Q: A tryptophan sits on a helix at this site on AT3g17020/K14A17_14, a protein from a flowering plant. The target's sequence is: MAESGGRRIGVAVDFSDCSKKALSWAIDNVVRDGDHLILITIAHDMNYEEGEMQLWETVGSPFIPMSEFSDAAVMKKYALKPDAETLDIVNTAARKKTITVVMKIYWGDPREKICAAAEQIPLSSLVMGNRGLGGLKRMIMGSVSNHVVNNVACPVTVVKAHI

The starting design, a helical minibinder, is: MKELIELARRFDAVRKNPDATNEERVAMAREVLDEVLRLMREQKKAKPSAKLDLHKAWVKNVFDDIILDLEKHGLEAEAKEFIAEVEEVKAQ

Modelled complex:
Amino acid sequence: MAESGGRRIGVAVDFSDCSKKALSWAIDNVVRDGDHLILITIAHDMNYEEGEMQLWETVGSPFIPMSEFSDAAVMKKYALKPDAETLDIVNTAARKKTITVVMKIYWGDPREKICAAAEQIPLSSLVMGNRGLGGLKRMIMGSVSNHVVNNVACPVTVVKAHI
Amino acid sequence: MKELIELARRFDAVRKNPDATNEERVAMAREVLDEVLRLMREQKKAKPSAKLDLHKAWVKNVFDDIILDLEKHGLEAEAKEFIAEVEEVKAQ
């Protein structure tokens, strides 16, 4: 993924309905042929061995290609499994568009880590939902999206889950 | 793995420092790469296990992050050199 030339479109996902709507919206309205679609996932506390959590918190996961993040056996080392609907959304997008889809997992505070991802990858733009944090987090997505909008340099789109 | 953890923390401090020079970034990335290469050589000799698989993922993510930082700062020649060094170890 160290290749240049294409745009890098990030979507923050937590596999909730809100994040799936944001992902679908980004694919329909932002993502173009030649783009890299980067699913950014924030995980919380795992029972890793001494020092291991410190590495995850510092650098996150490698870029994980779609063939690998679709495979539950491969994803077991990250203690993370994208839901079937999220996988269907990205597989459908990859059939319809000439794009590269990867996932990068970060561990820690989503406010800090989404901003770090936007800077360090770096992202051309970021799409996220306004709600839908998984049940393992105390913070509501509104707090995360507000922080991210105020602190990242790239364009940010917050997709609202309206009726 | 303990040495890689400490190097990753030092690297993170450098990449987050807006005043770091490109010379400092390359030097820090070189220290990290040398440990990455050492661990890769060690891991080629190890018996397959779930723990080894996890450790290989960590070595790869640290390497990916130093390459991204070099490329972000216009240090593509240095990034290509580091990639070539990794490929040489893989081929052994």

How are its variants judged?

A: Structures and outcomes alike come from computational modelling of the interface, with nothing measured. Each trial is compared with its parent, the best design so far.

Q: What does R15A+K72R do, on the binder's first and third helices?

A: Predicted affinity falls. In the parent, Arg15 hydrogen-bonds to the target's Gln120 and Thr58 backbone, while Lys72 forms a salt bridge with target Glu119. The variant cannot be placed reliably, so its contacts are unknown, and neither substitution can be singled out.

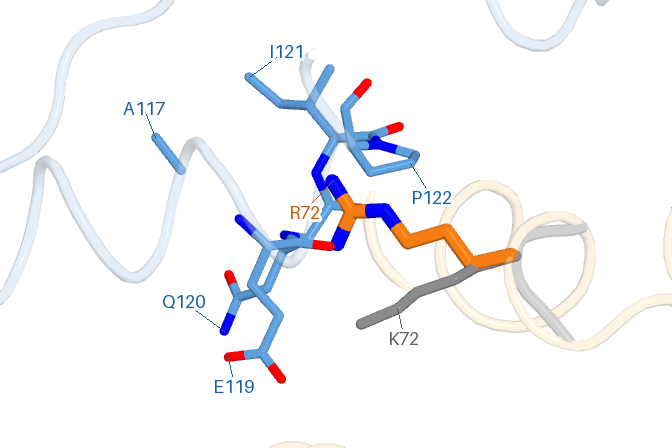
K72R laid onto the parent's pose near target Glu119 and Gln120, with the old side chain gray, the new one orange and target residues blue. Here and below, any dashes link polar atoms that lie close in one sampled model; the text follows the consensus of the predictions, so the two can differ.

Q: And N61A+D64E, both on the third helix?

A: The modelled interaction gets much stronger. Binder Asn61 lies against the target from Val59 to Pro62 and hydrogen-bonds to the Gly60 backbone; alanine touches just Ser61 and Pro62. Binder Asp64 hardly reaches target Pro62 and Phe63, whereas the longer glutamate rests against both and hydrogen-bonds to the Phe63 backbone. Less bulk at one position and more reach at the other may suit this loop, though their shares are unknown. Both carry forward.

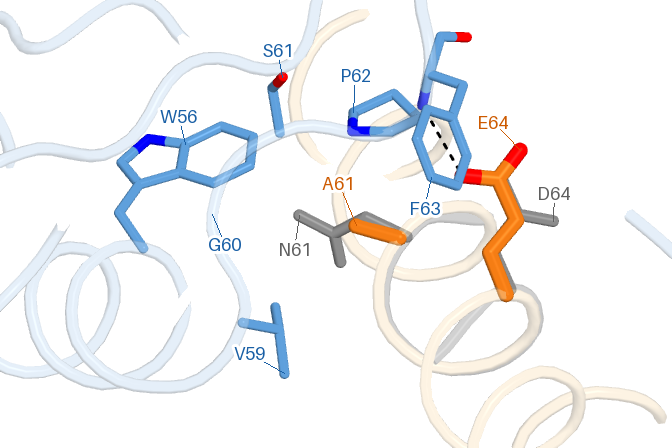
N61A+D64E beside the target's Trp56 and the stretch from Val59 to Phe63.

Q: What about W58T+E64F on the same helix?

A: Predicted affinity is far lower. Binder Trp58 covers target Glu52, Leu55 and Trp56. Threonine gains a hydrogen bond to Trp56 but leaves Glu52. Binder Phe64 still meets the target loop, but its side chain cannot make glutamate's hydrogen bond. Nearby packing against target Tyr48 and Val59 also disappears. Either substitution could be responsible.

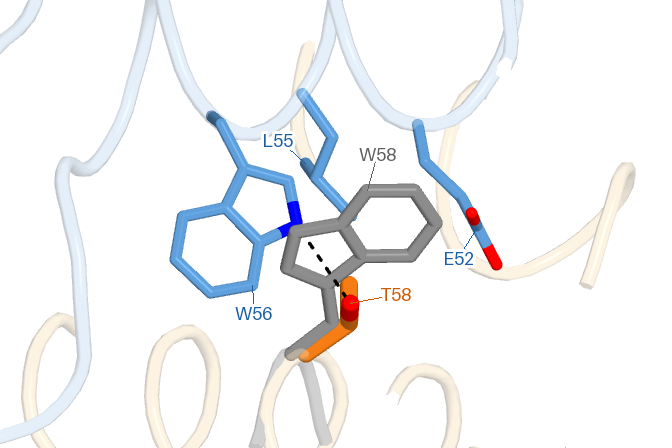
W58T with target Glu52, Leu55 and Trp56.

Q: How does A61E+I83F fare?

A: It is expected to hurt badly, and no dependable pose emerges. The parent's Ala61 sits against target Ser61 and Pro62, where a long, charged side chain may not fit. Ile83, on the binder's fourth helix, has no consistent target contact, although replacing it could affect the fold.

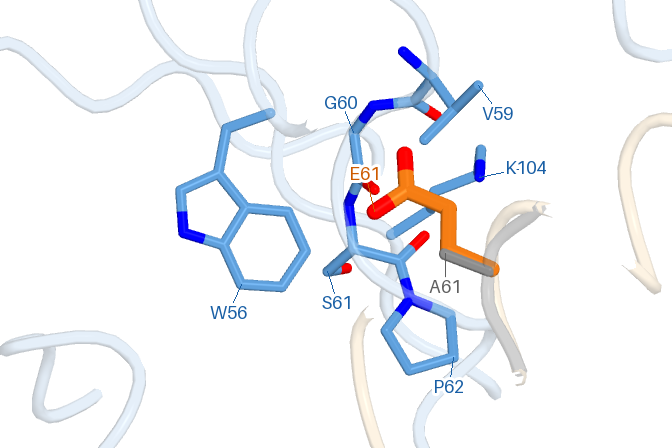
A61E overlaid on the parent's pose, near target Val59, Ser61 and Pro62.

Q: What happens with A57E+L68D?

A: The modelled interaction gets much weaker, leaving the arrangement uncertain. In the parent, Ala57 nestles among target Pro62, Lys77 and Tyr78, and Leu68 touches target Phe63. Glutamate might crowd the first spot, and aspartate might pay for shedding water at the second.

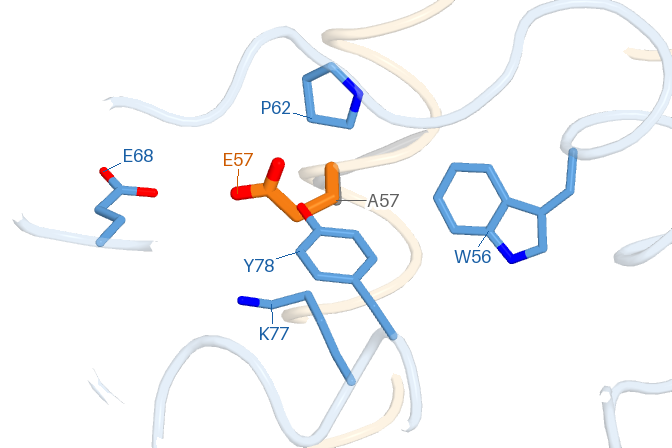
A57E superimposed on the parent's pose, with target Pro62, Lys77 and Tyr78.

Q: And R9M+L54E?

A: That pair is predicted to be very harmful. The parent's Arg9 lies against target Gln54, and its Leu54 against target Tyr48, Trp56 and Lys77. The variant has no trustworthy pose to show which change matters.

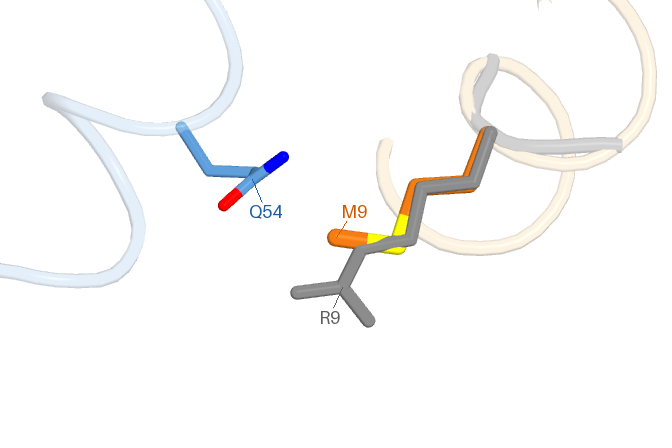
R9M laid onto the parent's pose beside target Gln54.

Q: What about a different pairing, L54E+I83R?

A: Predicted affinity again falls steeply, with no reliable placement. Binder Ile83 makes no steady contact with the target, and L54E is common to both trials, making it the likelier cause, though it is never tested alone. A negative charge plausibly sits poorly beside the target's aromatic rings and Glu52.

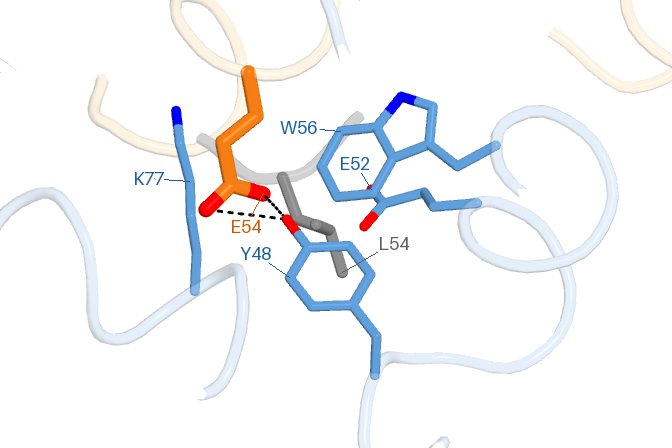
L54E among target Tyr48, Glu52, Trp56 and Lys77.

Q: What does I67P do by itself?

A: It is expected to hurt greatly, and the complex becomes uncertain. Binder Ile67 only grazes target Met1, so lost contact explains little. Proline lacks the backbone hydrogen that a helix needs, and probably distorts the third helix, which carries most of the interface.

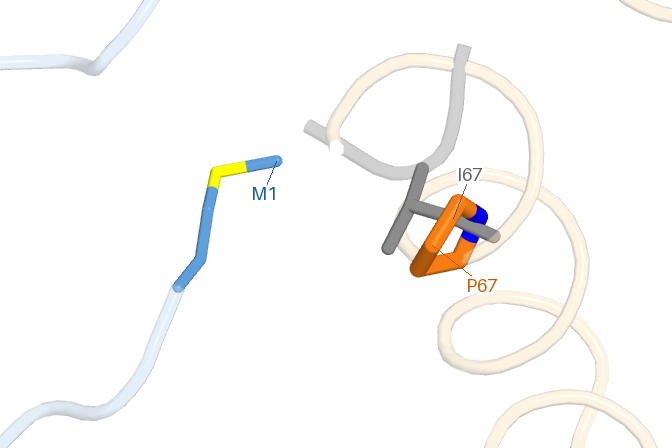
I67P near target Met1.

Q: And R15H, on the first helix?

A: It is predicted to be harmless, with no gain, so the parent stays. Binder Arg15 leans on target Gln120, while histidine makes no lasting contact. That interaction appears dispensable here.

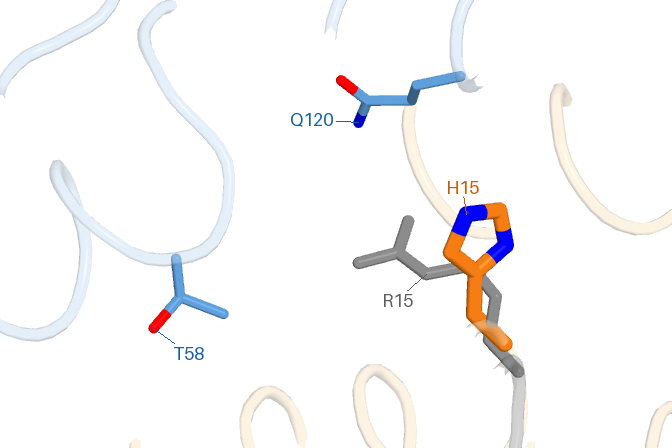
R15H with target Thr58 and Gln120.

Q: How about W58L?

A: Predicted affinity rises. Leucine touches the same target residues as tryptophan: Glu52, Leu55 and Trp56. Meanwhile binder Lys51 gains salt bridges to target Glu49 and Glu52, and binder Leu54 also reaches Glu52. A smaller side chain that is still hydrophobic may let this end of the helix settle closer. W58L joins the parent.

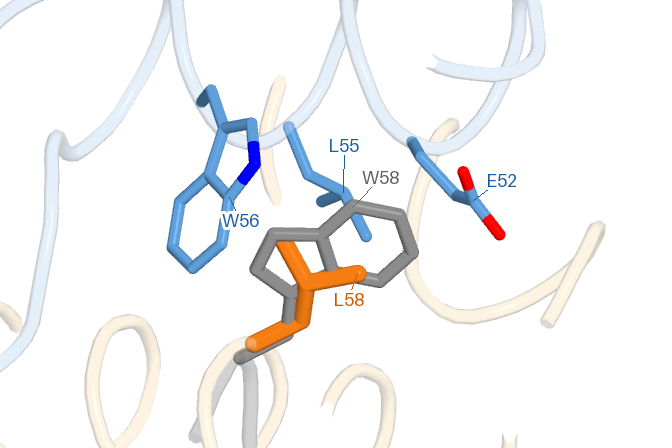
W58L with target Glu52, Leu55 and Trp56.

Q: What comes of A8R+D53P?

A: The modelled interaction gets weaker. Binder Arg8 meets target Leu55, which alanine only brushes, but binder Asp12 and Arg15 lose their hold on target Thr58. On the third helix, proline gives up Asp53's salt bridge to target Lys77 and may strain the backbone. The cost could come from either side.

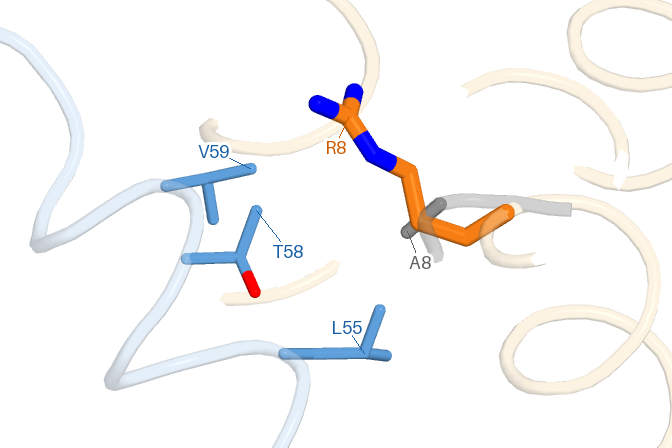
A8R near target Leu55, Thr58 and Val59.

Q: And A57M alone?

A: Predicted affinity is much lower. Methionine keeps alanine's contacts with target Pro62 and Lys77 and adds Trp56 and Tyr78, while binder Asp53 stops packing against that lysine. Touching more residues need not mean fitting better: a long side chain may wedge the surfaces apart.

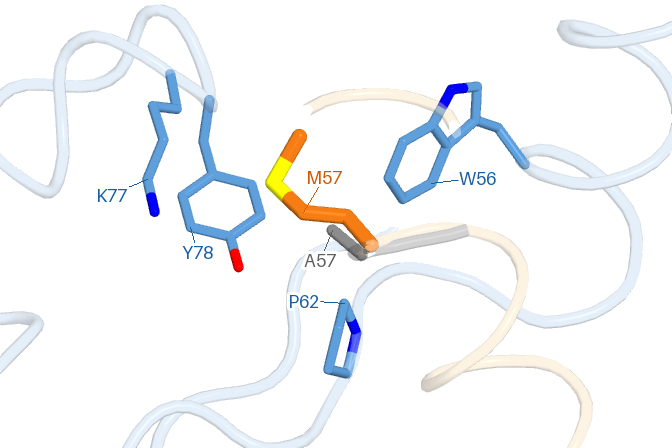
A57M among target Trp56, Pro62, Lys77 and Tyr78.

Q: What does L68N do, further along that helix?

A: Predicted affinity is about the same, and leucine is retained. Binder Leu68 touches target Phe63 and Ile121; asparagine keeps only Ile121. A hydrophobic side chain therefore seems optional, though tolerance of a neutral amide does not establish tolerance of the earlier aspartate.

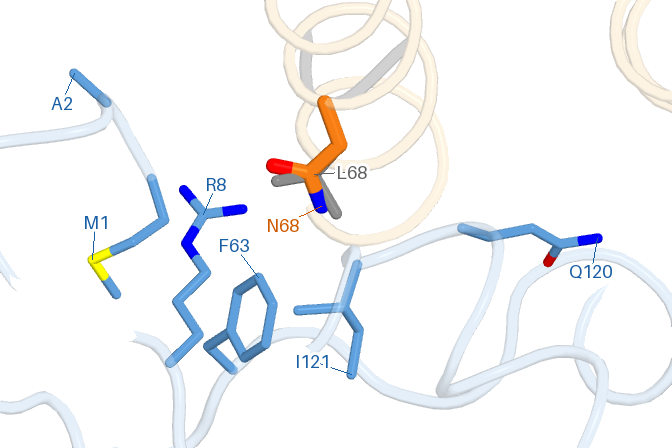
L68N with target Phe63, Gln120 and Ile121.

Q: How does I5V+A57D compare?

A: The pair is predicted to be harmless, and the parent stands. Valine keeps binder Ile5's contacts with target Gly51, Gln54 and Leu55. Binder Asp57 stays against target Pro62, adding a salt bridge to Lys77 and a hydrogen bond to Tyr78, but binder Lys51 loses its bridge to target Glu52. Gains and losses may cancel. Set beside methionine and glutamate, aspartate suggests that length matters more than charge here.

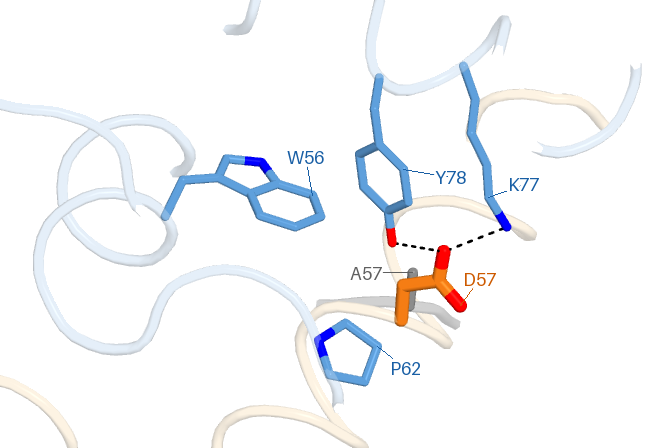
A57D among target Trp56, Pro62, Lys77 and Tyr78.

Q: And I5Y+K51Y?

A: The modelled interaction is essentially unchanged, so neither is kept. Binder Tyr5 still rests on target Gly51 and Leu55, and a backbone hydrogen bond links it to Gln54. Binder Tyr51 forfeits lysine's salt bridges to target Glu49 and Glu52. Either those bridges contribute little, or the new contacts compensate.

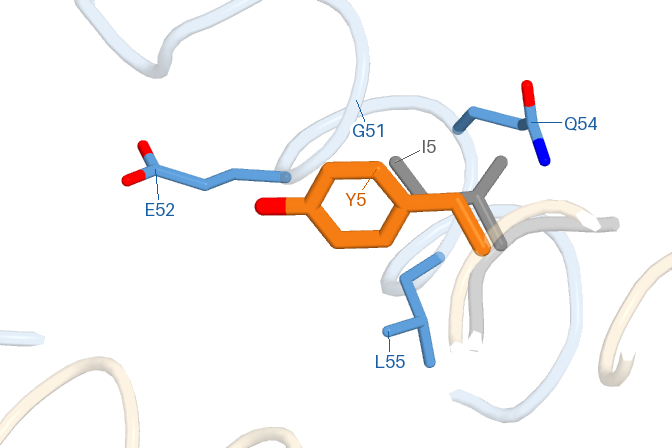
I5Y beside target Gly51, Gln54 and Leu55.

Q: What about L54S+K60W?

A: Predicted affinity holds roughly level, leaving the parent in place. Serine gives up most of binder Leu54's packing against target Tyr48, Glu52 and Trp56, while binder Trp60 lies on target Pro62 as lysine does. Unless tryptophan masks a loss, this suggests that the trouble with L54E is charge more than the missing leucine.

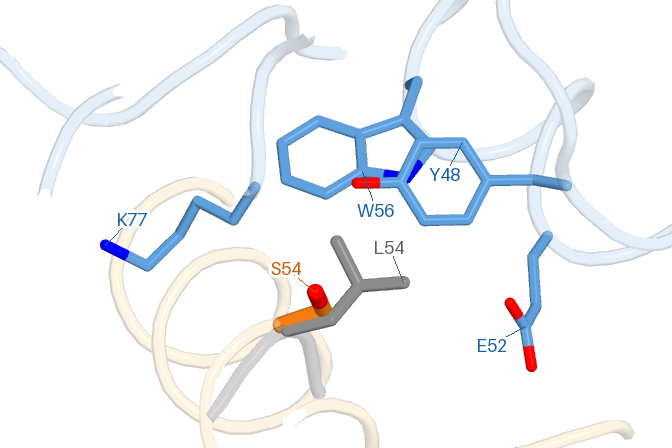
L54S among target Tyr48, Glu52, Trp56 and Lys77.

Q: Which design comes out best overall?

A: The one carrying W58L+N61A+D64E, with a confidently modelled interface and far higher predicted affinity than the start: MKELIELARRFDAVRKNPDATNEERVAMAREVLDEVLRLMREQKKAKPSAKLDLHKALVKAVFEDIILDLEKHGLEAEAKEFIAEVEEVKAQ

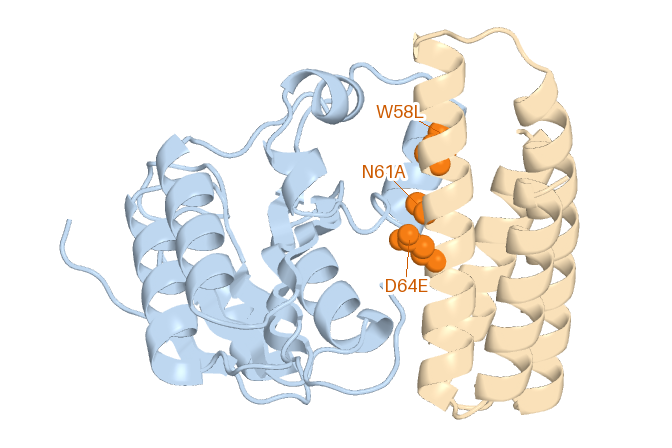
The whole final complex, with the target pale blue, the binder pale orange and the side chains of W58L+N61A+D64E as orange spheres.

Q: So what does this target want from a binder?

A: The predictions favor an interface carried by the binder's third helix. They prefer a medium-sized hydrophobic residue, Leu58, against target Leu55 and Trp56. Along the target loop from Ser61 to Phe63, they favor small Ala61 together with Glu64, which reaches the loop's backbone. Binder position 57 should stay short, as alanine or possibly aspartate.

Salt bridges from binder Asp53, Asp65 and Lys72 to target Lys77, Lys104 and Glu119, respectively, border this core, although their separate value is untested. Binder positions 15 and 68 accept some change, as do 5, 51, 54 and 60 in the pairs tried. The predictions argue against a long side chain at binder position 57, proline within the third helix and, less certainly, glutamate at 54 or 61.